# Fitting a nanobody to SixA

A loop tyrosine stands out on the surface of our target, SixA, a putative phosphohistidine phosphatase from Imperialibacter. The starting nanobody meets it with side chains from its framework, CDR2 and CDR3.

Target sequence: MVKKLLIVRHAEAGEADHGSKDIERYLTRSGQREAVHTGMYIKRHDLVPNLMVTSSAIRAFQTAQTIAEQIKYPAEEIQEDQELYDASVRIFLRIVNELDVNCQSVLFVGHNPTVSYMAELLTGETVGNMEPGSLVEIHFPMDSWKEVSQNTGKLIQYITPGQIEEDEHRPDN

Starting nanobody: QVQLQESGGGLVQAGGSLRLSCAASGSISKNAFMGWYRQAPGKQREFVAISSGRYILYAGSVKGRFTISRDNAKNTVYLQMNSLEPEDTAVYYCNVNLLGDQYWGQGTQVTVSA

This is the structural model for those sequences.
Amino acid sequence: MVKKLLIVRHAEAGEADHGSKDIERYLTRSGQREAVHTGMYIKRHDLVPNLMVTSSAIRAFQTAQTIAEQIKYPAEEIQEDQELYDASVRIFLRIVNELDVNCQSVLFVGHNPTVSYMAELLTGETVGNMEPGSLVEIHFPMDSWKEVSQNTGKLIQYITPGQIEEDEHRPDN
Amino acid sequence: QVQLQESGGGLVQAGGSLRLSCAASGSISKNAFMGWYRQAPGKQREFVAISSGRYILYAGSVKGRFTISRDNAKNTVYLQMNSLEPEDTAVYYCNVNLLGDQYWGQGTQVTVSA
Repeated sequence: MVKKLLIVRHAEAGEADHGSKDIERYLTRSGQREAVHTGMYIKRHDLVPNLMVTSSAIRAFQTAQTIAEQIKYPAEEIQEDQELYDASVRIFLRIVNELDVNCQSVLFVGHNPTVSYMAELLTGETVGNMEPGSLVEIHFPMDSWKEVSQNTGKLIQYITPGQIEEDEHRPDN
Repeated sequence: QVQLQESGGGLVQAGGSLRLSCAASGSISKNAFMGWYRQAPGKQREFVAISSGRYILYAGSVKGRFTISRDNAKNTVYLQMNSLEPEDTAVYYCNVNLLGDQYWGQGTQVTVSA
């Protein structure tokens, strides 16, 4: 049985306004478009997850919600997890390890540098700094999320909104 | 374009309650981000609360005392403010974030007397 993990870095966000805290930063118009592209990609390539989980930051939830709209995932079923906002890789891994055994696929929306480090930890592959709105797909040949650990995942793809936009212009796509 | 109209402000004694309302013109998705900011004299405008569907975020200073809610049929967001303190005195602004654009109301004054 294959467990499927999708990791998304939240899309481009604006600067915090005067008097506003980091967690309150919104997506830019460009970031909104990035999230749409990522969501369309997920739908077109049959990557719709069983579960969506996001950091509690506004920009992360906006990214998750925009993706959910494209893939027709009910927005009210998106799970918000406050620990993902300032997660270390260790915390992120624990959250993954605690996923229900019956969940076959999950999408997380999180923050750099942690999402980038997590992808490299799980796969042993160099991904570099994930771009805003980009998507990593990782497969695990196992029956339980509790078995997920360093180097147990296969990197299937890393795709950016820019690459998705180029692909969408191709004939017969 | 979105136009926002706040109401429900006023004068209240410390420990009291007020309910603010903000009606939005036009069609607003139930998943749009609607919320509240406030600005006290001589201070920067600060975040109070925001909602989008079931997603809710509060500023730490109001958590447990304020409740944001929404009536999608009326395109209206509410802020129930309980246990008010003089430090809550401010002009309260309604905010909508729609497709990366932010829209603001004119504000409603809340004054909490000692």

That tyrosine is target Y26. Residues are numbered sequentially along each chain, with no antibody numbering scheme. Every structure and outcome here is computed, and none has been confirmed by experiment. Each mutant is built on the running best and compared with it, and all replacements are in the nanobody.

1. What does I50V/N97L do? In CDR2, I50 rests against target Y26 and I58, while N97 in CDR3 touches Y26 and hydrogen-bonds to target Q62. Prediction: binding is improved, and this mutant becomes the running best. V50 keeps only I58, L97 keeps only Y26, and the backbone of nanobody L99 gains a hydrogen bond to target R29. Leucine may suit the aromatic ring, but this mutant cannot separate the two replacements.

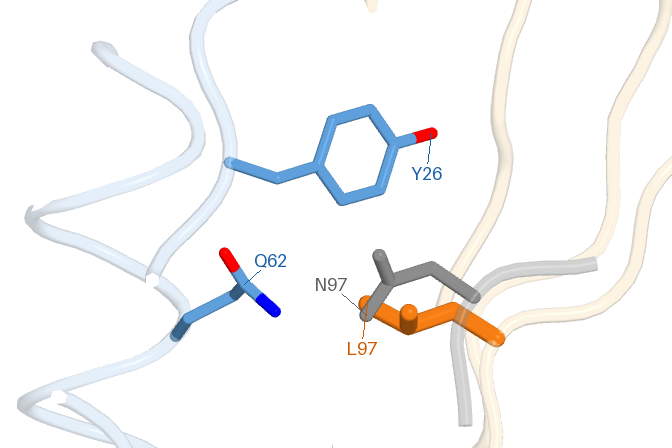
N97L beside target Y26 and Q62, with the old side chain in gray, the new one in orange and target residues in blue. Here and below, any dashes link polar atoms that lie close in one sampled model; the text goes by what most predictions agree on, which may be fewer bonds.

2. How does D101Y fare, putting a ring where a CDR3 aspartate forms a salt bridge with target R29? Prediction: binding is greatly reduced. No reliable pose emerges, so the new contacts are unknown. Losing the negative charge opposite the arginine is the likely cause.

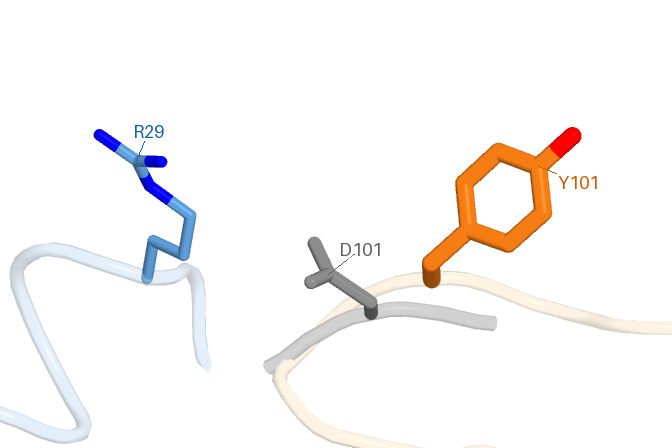
D101Y shown with target R29.

3. What about D101S, which offers target R29 a small polar side chain in place of that same aspartate? Prediction: a large reduction in binding. The complex again cannot be placed with confidence. Since small and large neutral residues both do badly, charge probably matters more here than size.

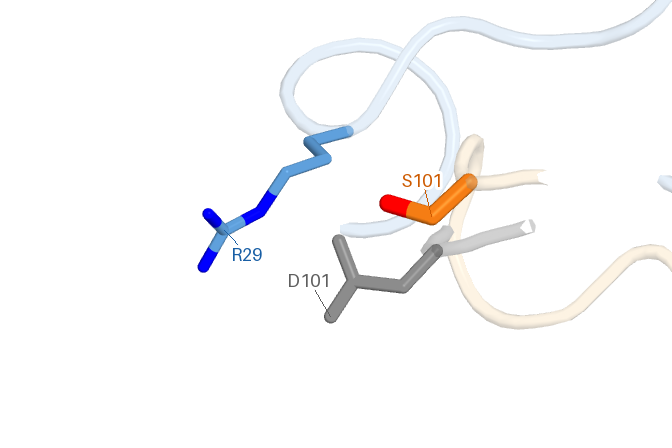
D101S shown with target R29.

4. What happens with N95Y, which enlarges a CDR3 residue that only grazes target Y26? Prediction: binding is reduced. The pose shifts, and Y95 lies against target D100 and hydrogen-bonds to it. Nanobody F33, Q44 and E46 lose their respective contacts with target F61, H18 and G19. The new bond seems not to repay that displacement.

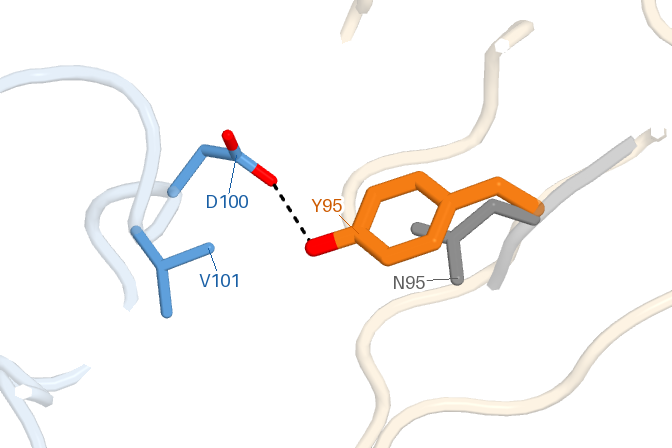
N95Y near target D100 and V101, with the old binder laid onto the new pose.

5. Does Q102M matter, given that this CDR3 glutamine has no consistent contact with the target? Prediction: binding is greatly improved, and M102 is carried forward. The methionine settles against target Y26, which nanobody F33 now touches too. A flexible, nonpolar side chain plausibly covers the ring better than a polar amide can.

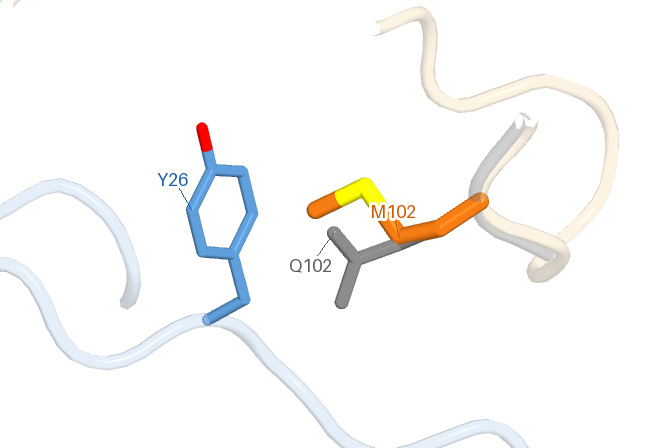
Q102M next to target Y26.

6. In CDR1, N31 hydrogen-bonds to target Q65 through its backbone. What comes of lengthening the side chain with N31Q? Prediction: reduced binding. Q31 keeps the backbone bond and also reaches target A75, so the contacts do not explain the loss.

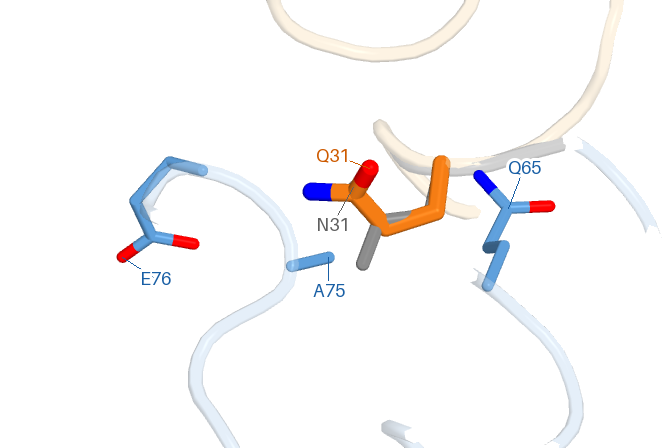
N31Q with target Q65, A75 and E76.

7. L57 in CDR2 lies against target E24 and I58. How does the site respond to L57Y? Prediction: binding is sharply reduced. The tyrosine touches target I23 instead of either former partner. Its long, rigid ring may fit poorly where leucine made a compact hydrophobic contact with I58.

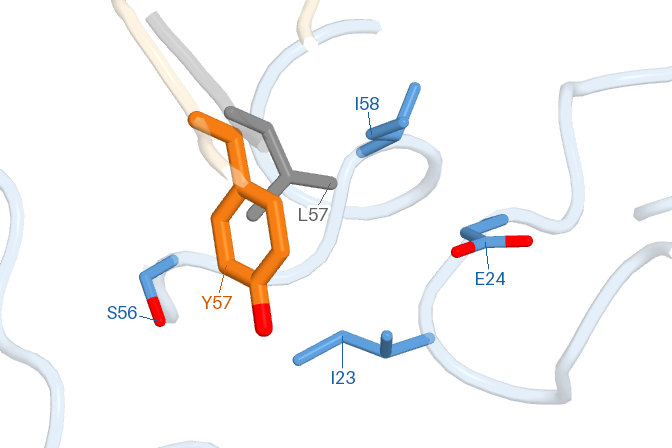
L57Y among target I23, E24, S56 and I58.

8. What does L97Y do at a CDR3 position where leucine touches only target Y26? Prediction: a large improvement in binding, so Y97 joins the running best. It sits against target Y26, L27 and Q62, and hydrogen-bonds to Q32 and the L27 backbone, although nanobody R54 loses touch with target E76. Tyrosine probably suits this spot because its ring fills space while its hydroxyl finds polar partners.

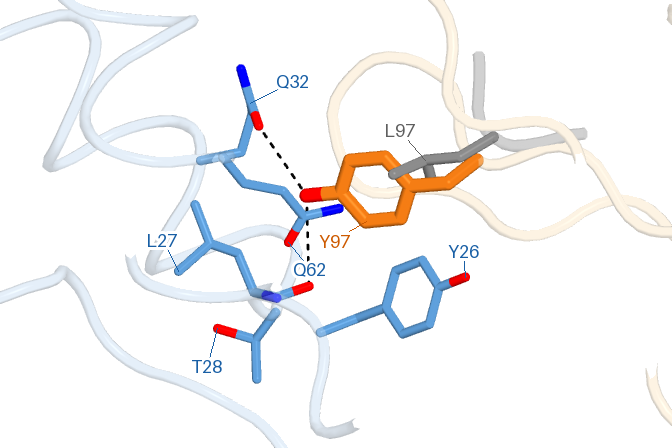
L97Y with target Y26, L27, T28, Q32 and Q62.

9. Y55 in CDR2 hydrogen-bonds to the target backbone at S56 and I58, and rests against I58, F61 and E80. What follows from Y55R, which brings a positive charge near that glutamate? Prediction: binding is greatly reduced. There is no trustworthy pose to inspect. A possible charge pair is presumably a poor exchange for the ring's fit and the backbone bonds.

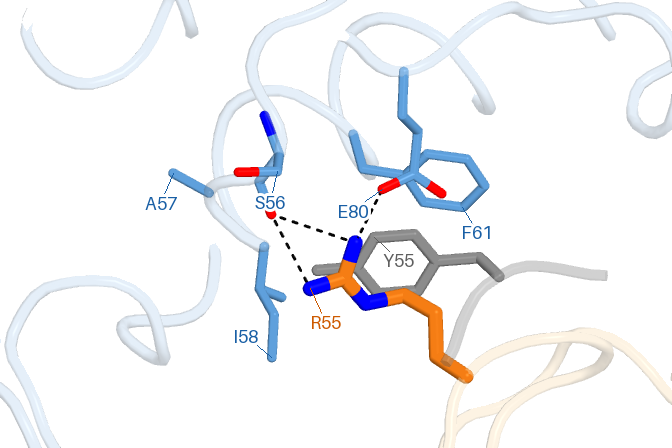
Y55R with target S56, A57, I58, F61 and E80.

10. How about N31W/Y55K, which replaces that same tyrosine along with an asparagine now just brushing target Q65 and A75? Prediction: binding is reduced. W31 meets target A75 and E76. K55 keeps the target S56 bond and F61 contact and forms a salt bridge with E80, but loses I58. Elsewhere, nanobody L57 regains target E24, and nanobody R45 loses its salt bridge to target D17. Leaving I58 may be costly, though neither replacement can be blamed alone.

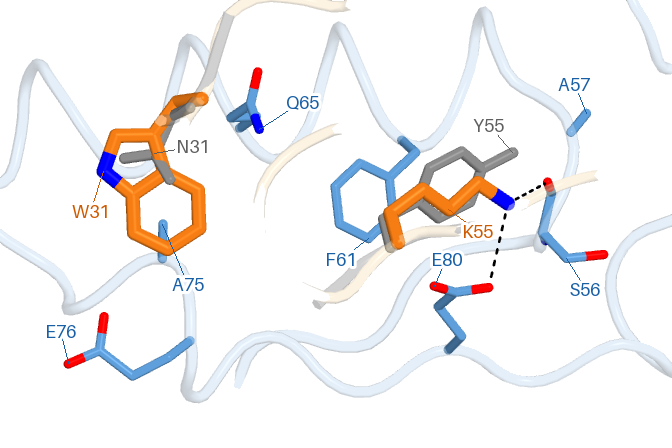
N31W/Y55K with target S56, F61, Q65, A75, E76 and E80.

11. What is the effect of Y55H/N95K, changing both the tyrosine bonded to the target's S56 and I58 backbone and the asparagine at the edge of target Y26? Prediction: a steep reduction in binding. The pose is too uncertain to read. Histidine may be too short to reproduce tyrosine's bonds, but the lysine could also be responsible.

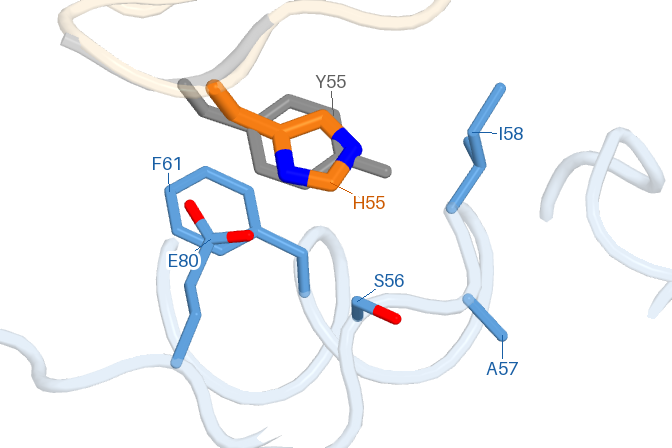
Y55H with target S56, A57, I58, F61 and E80.

12. G100 in CDR3 makes only glancing contact with target T28, R29 and Q32. What if G100K gives it a side chain? Prediction: binding is strongly reduced. K100 presses against R29 and Q32, while nanobody F33, R45 and Y97 lose contacts with target I58, D17 and L27, respectively. Added bulk may disturb the fit, and a positive charge beside R29 could compound that.

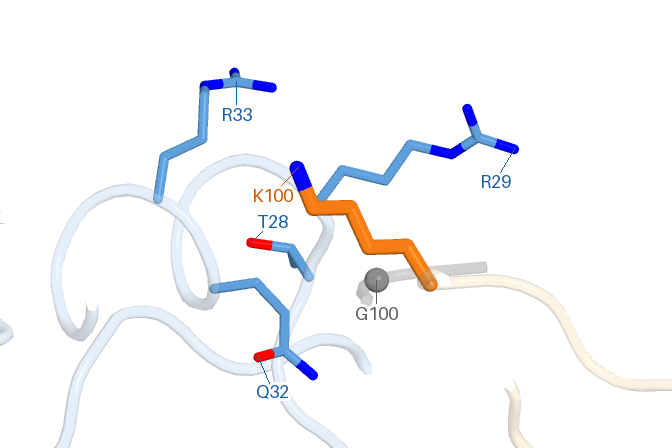
G100K near target T28, R29, Q32 and R33.

13. And G100I, an uncharged replacement for the same glycine beside target T28, R29 and Q32? Prediction: here too, binding is greatly reduced. I100 touches R29, nanobody R54 regains target E76, and the nanobody's L99 backbone bonds to Q32. However, nanobody Y55 loses its bond to target I58, and Y97 no longer nestles against target L27 and Q62. Both mutants suggest that the loop needs glycine's small size or backbone freedom.

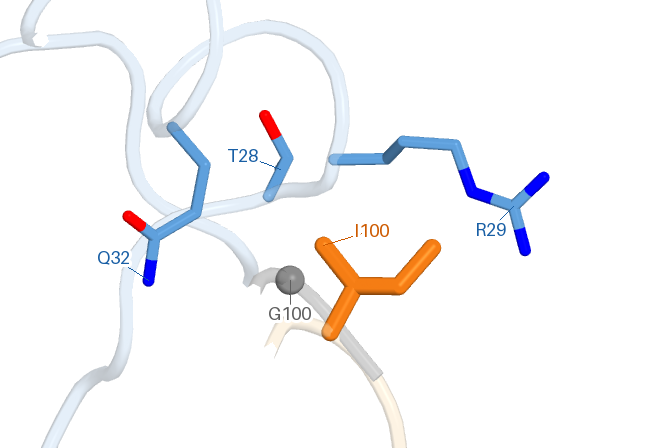
G100I near target T28, R29 and Q32.

14. In CDR3, L99 skims target R29 and Q32, and D101 pairs with R29. What does L99V/D101E change? Prediction: binding is essentially unchanged, and the running best stays. V99 remains peripheral, and E101 preserves the salt bridge. This supports the idea that position 101 needs a negative charge and tolerates some extra length.

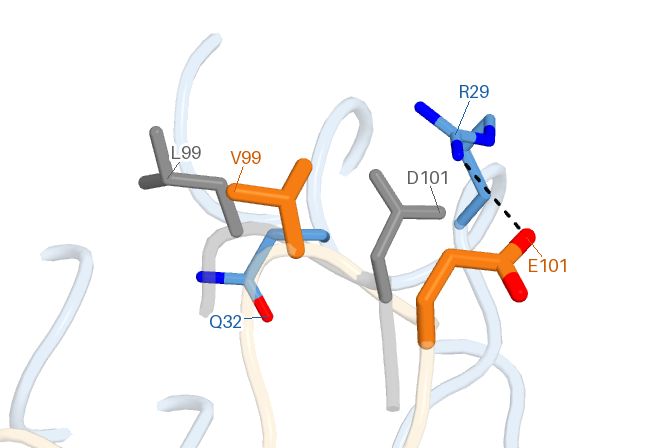
L99V/D101E beside target R29 and Q32.

15. How does N31R fare, placing a long, charged side chain where asparagine lightly touches target Q65 and A75? Prediction: no appreciable change in binding, so N31 stays. Arginine makes fuller contact with both residues, while nanobody F33 trades target I58 for Q65. The gains and the loss may cancel.

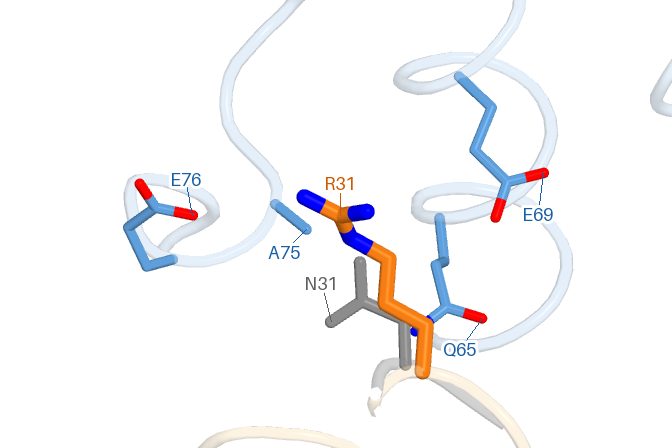
N31R with target Q65, E69, A75 and E76.

16. What does L99F bring to a position that scarcely reaches target R29 and Q32? Prediction: binding is about the same, and L99 is retained. Phenylalanine makes the same faint contacts as leucine and valine, which suggests that this side chain contributes little to the interface.

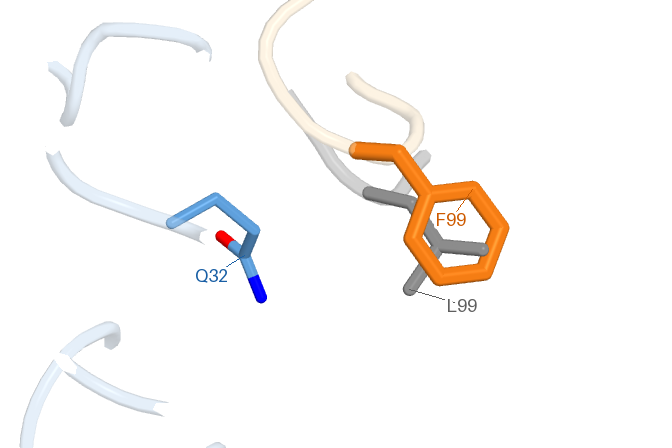
L99F near target Q32.

17. V50 in CDR2 touches target I58. What happens when V50I restores the starting residue? Prediction: binding is reduced. I50 reaches target Y26 as well as I58, and nanobody N31 and F33 gain contact with target Q65. But F33 leaves I58, and nanobody R45 loses its salt bridge to target D17. The extra carbon may crowd its neighbors, making valine the better fit in this background.

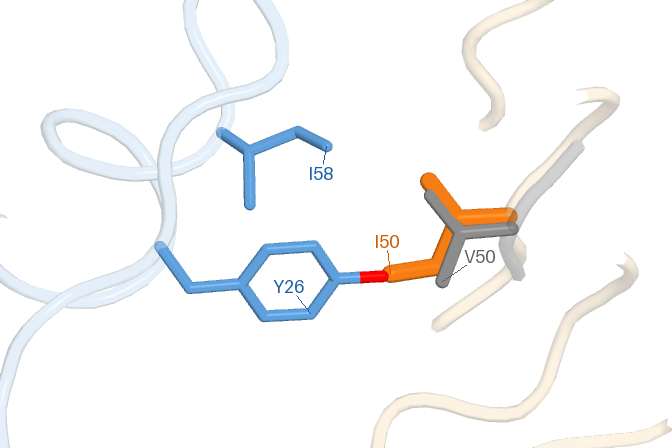
V50I with target Y26 and I58.

The overall best is mutant 8, which carries I50V/N97Y/Q102M relative to the start. Its predicted binding is greatly improved over the starting nanobody's, and its interface is modelled with confidence.

Final nanobody: QVQLQESGGGLVQAGGSLRLSCAASGSISKNAFMGWYRQAPGKQREFVAVSSGRYILYAGSVKGRFTISRDNAKNTVYLQMNSLEPEDTAVYYCNVYLLGDMYWGQGTQVTVSA

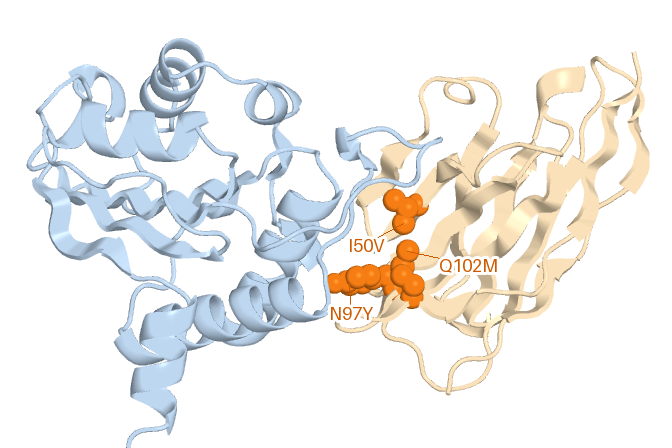
The whole final complex, with the target in pale blue, the binder in pale orange and side chains that differ from the start as orange spheres.

So what does SixA want from a binder? Around target Y26, the predictions favor aromatic and nonpolar cover from CDR3: methionine at 102, and tyrosine at 97, which also hydrogen-bonds to target Q32 and the L27 backbone. Next to these, they favor glycine at 100 and an acidic residue at 101 to pair with target R29.

Around target I58, they favor compact hydrophobic side chains in CDR2, valine at 50 and leucine at 57, with tyrosine at 55 bonding to the target backbone. Nanobody F33 and F47 also touch I58, S52 bonds to target Q65, and framework residues 44 to 47 line the target loop from D17 to S20, though none of these supporting positions is tested by replacement.

The predictions argue against neutralizing nanobody position 101, adding bulk at 50, 57, 95 or 100, or exchanging Y55 for a basic residue. Positions 31 and 99 offer no gain among the replacements tried. Above all, an added contact is no guarantee of better predicted binding, especially when established contacts are lost along the way.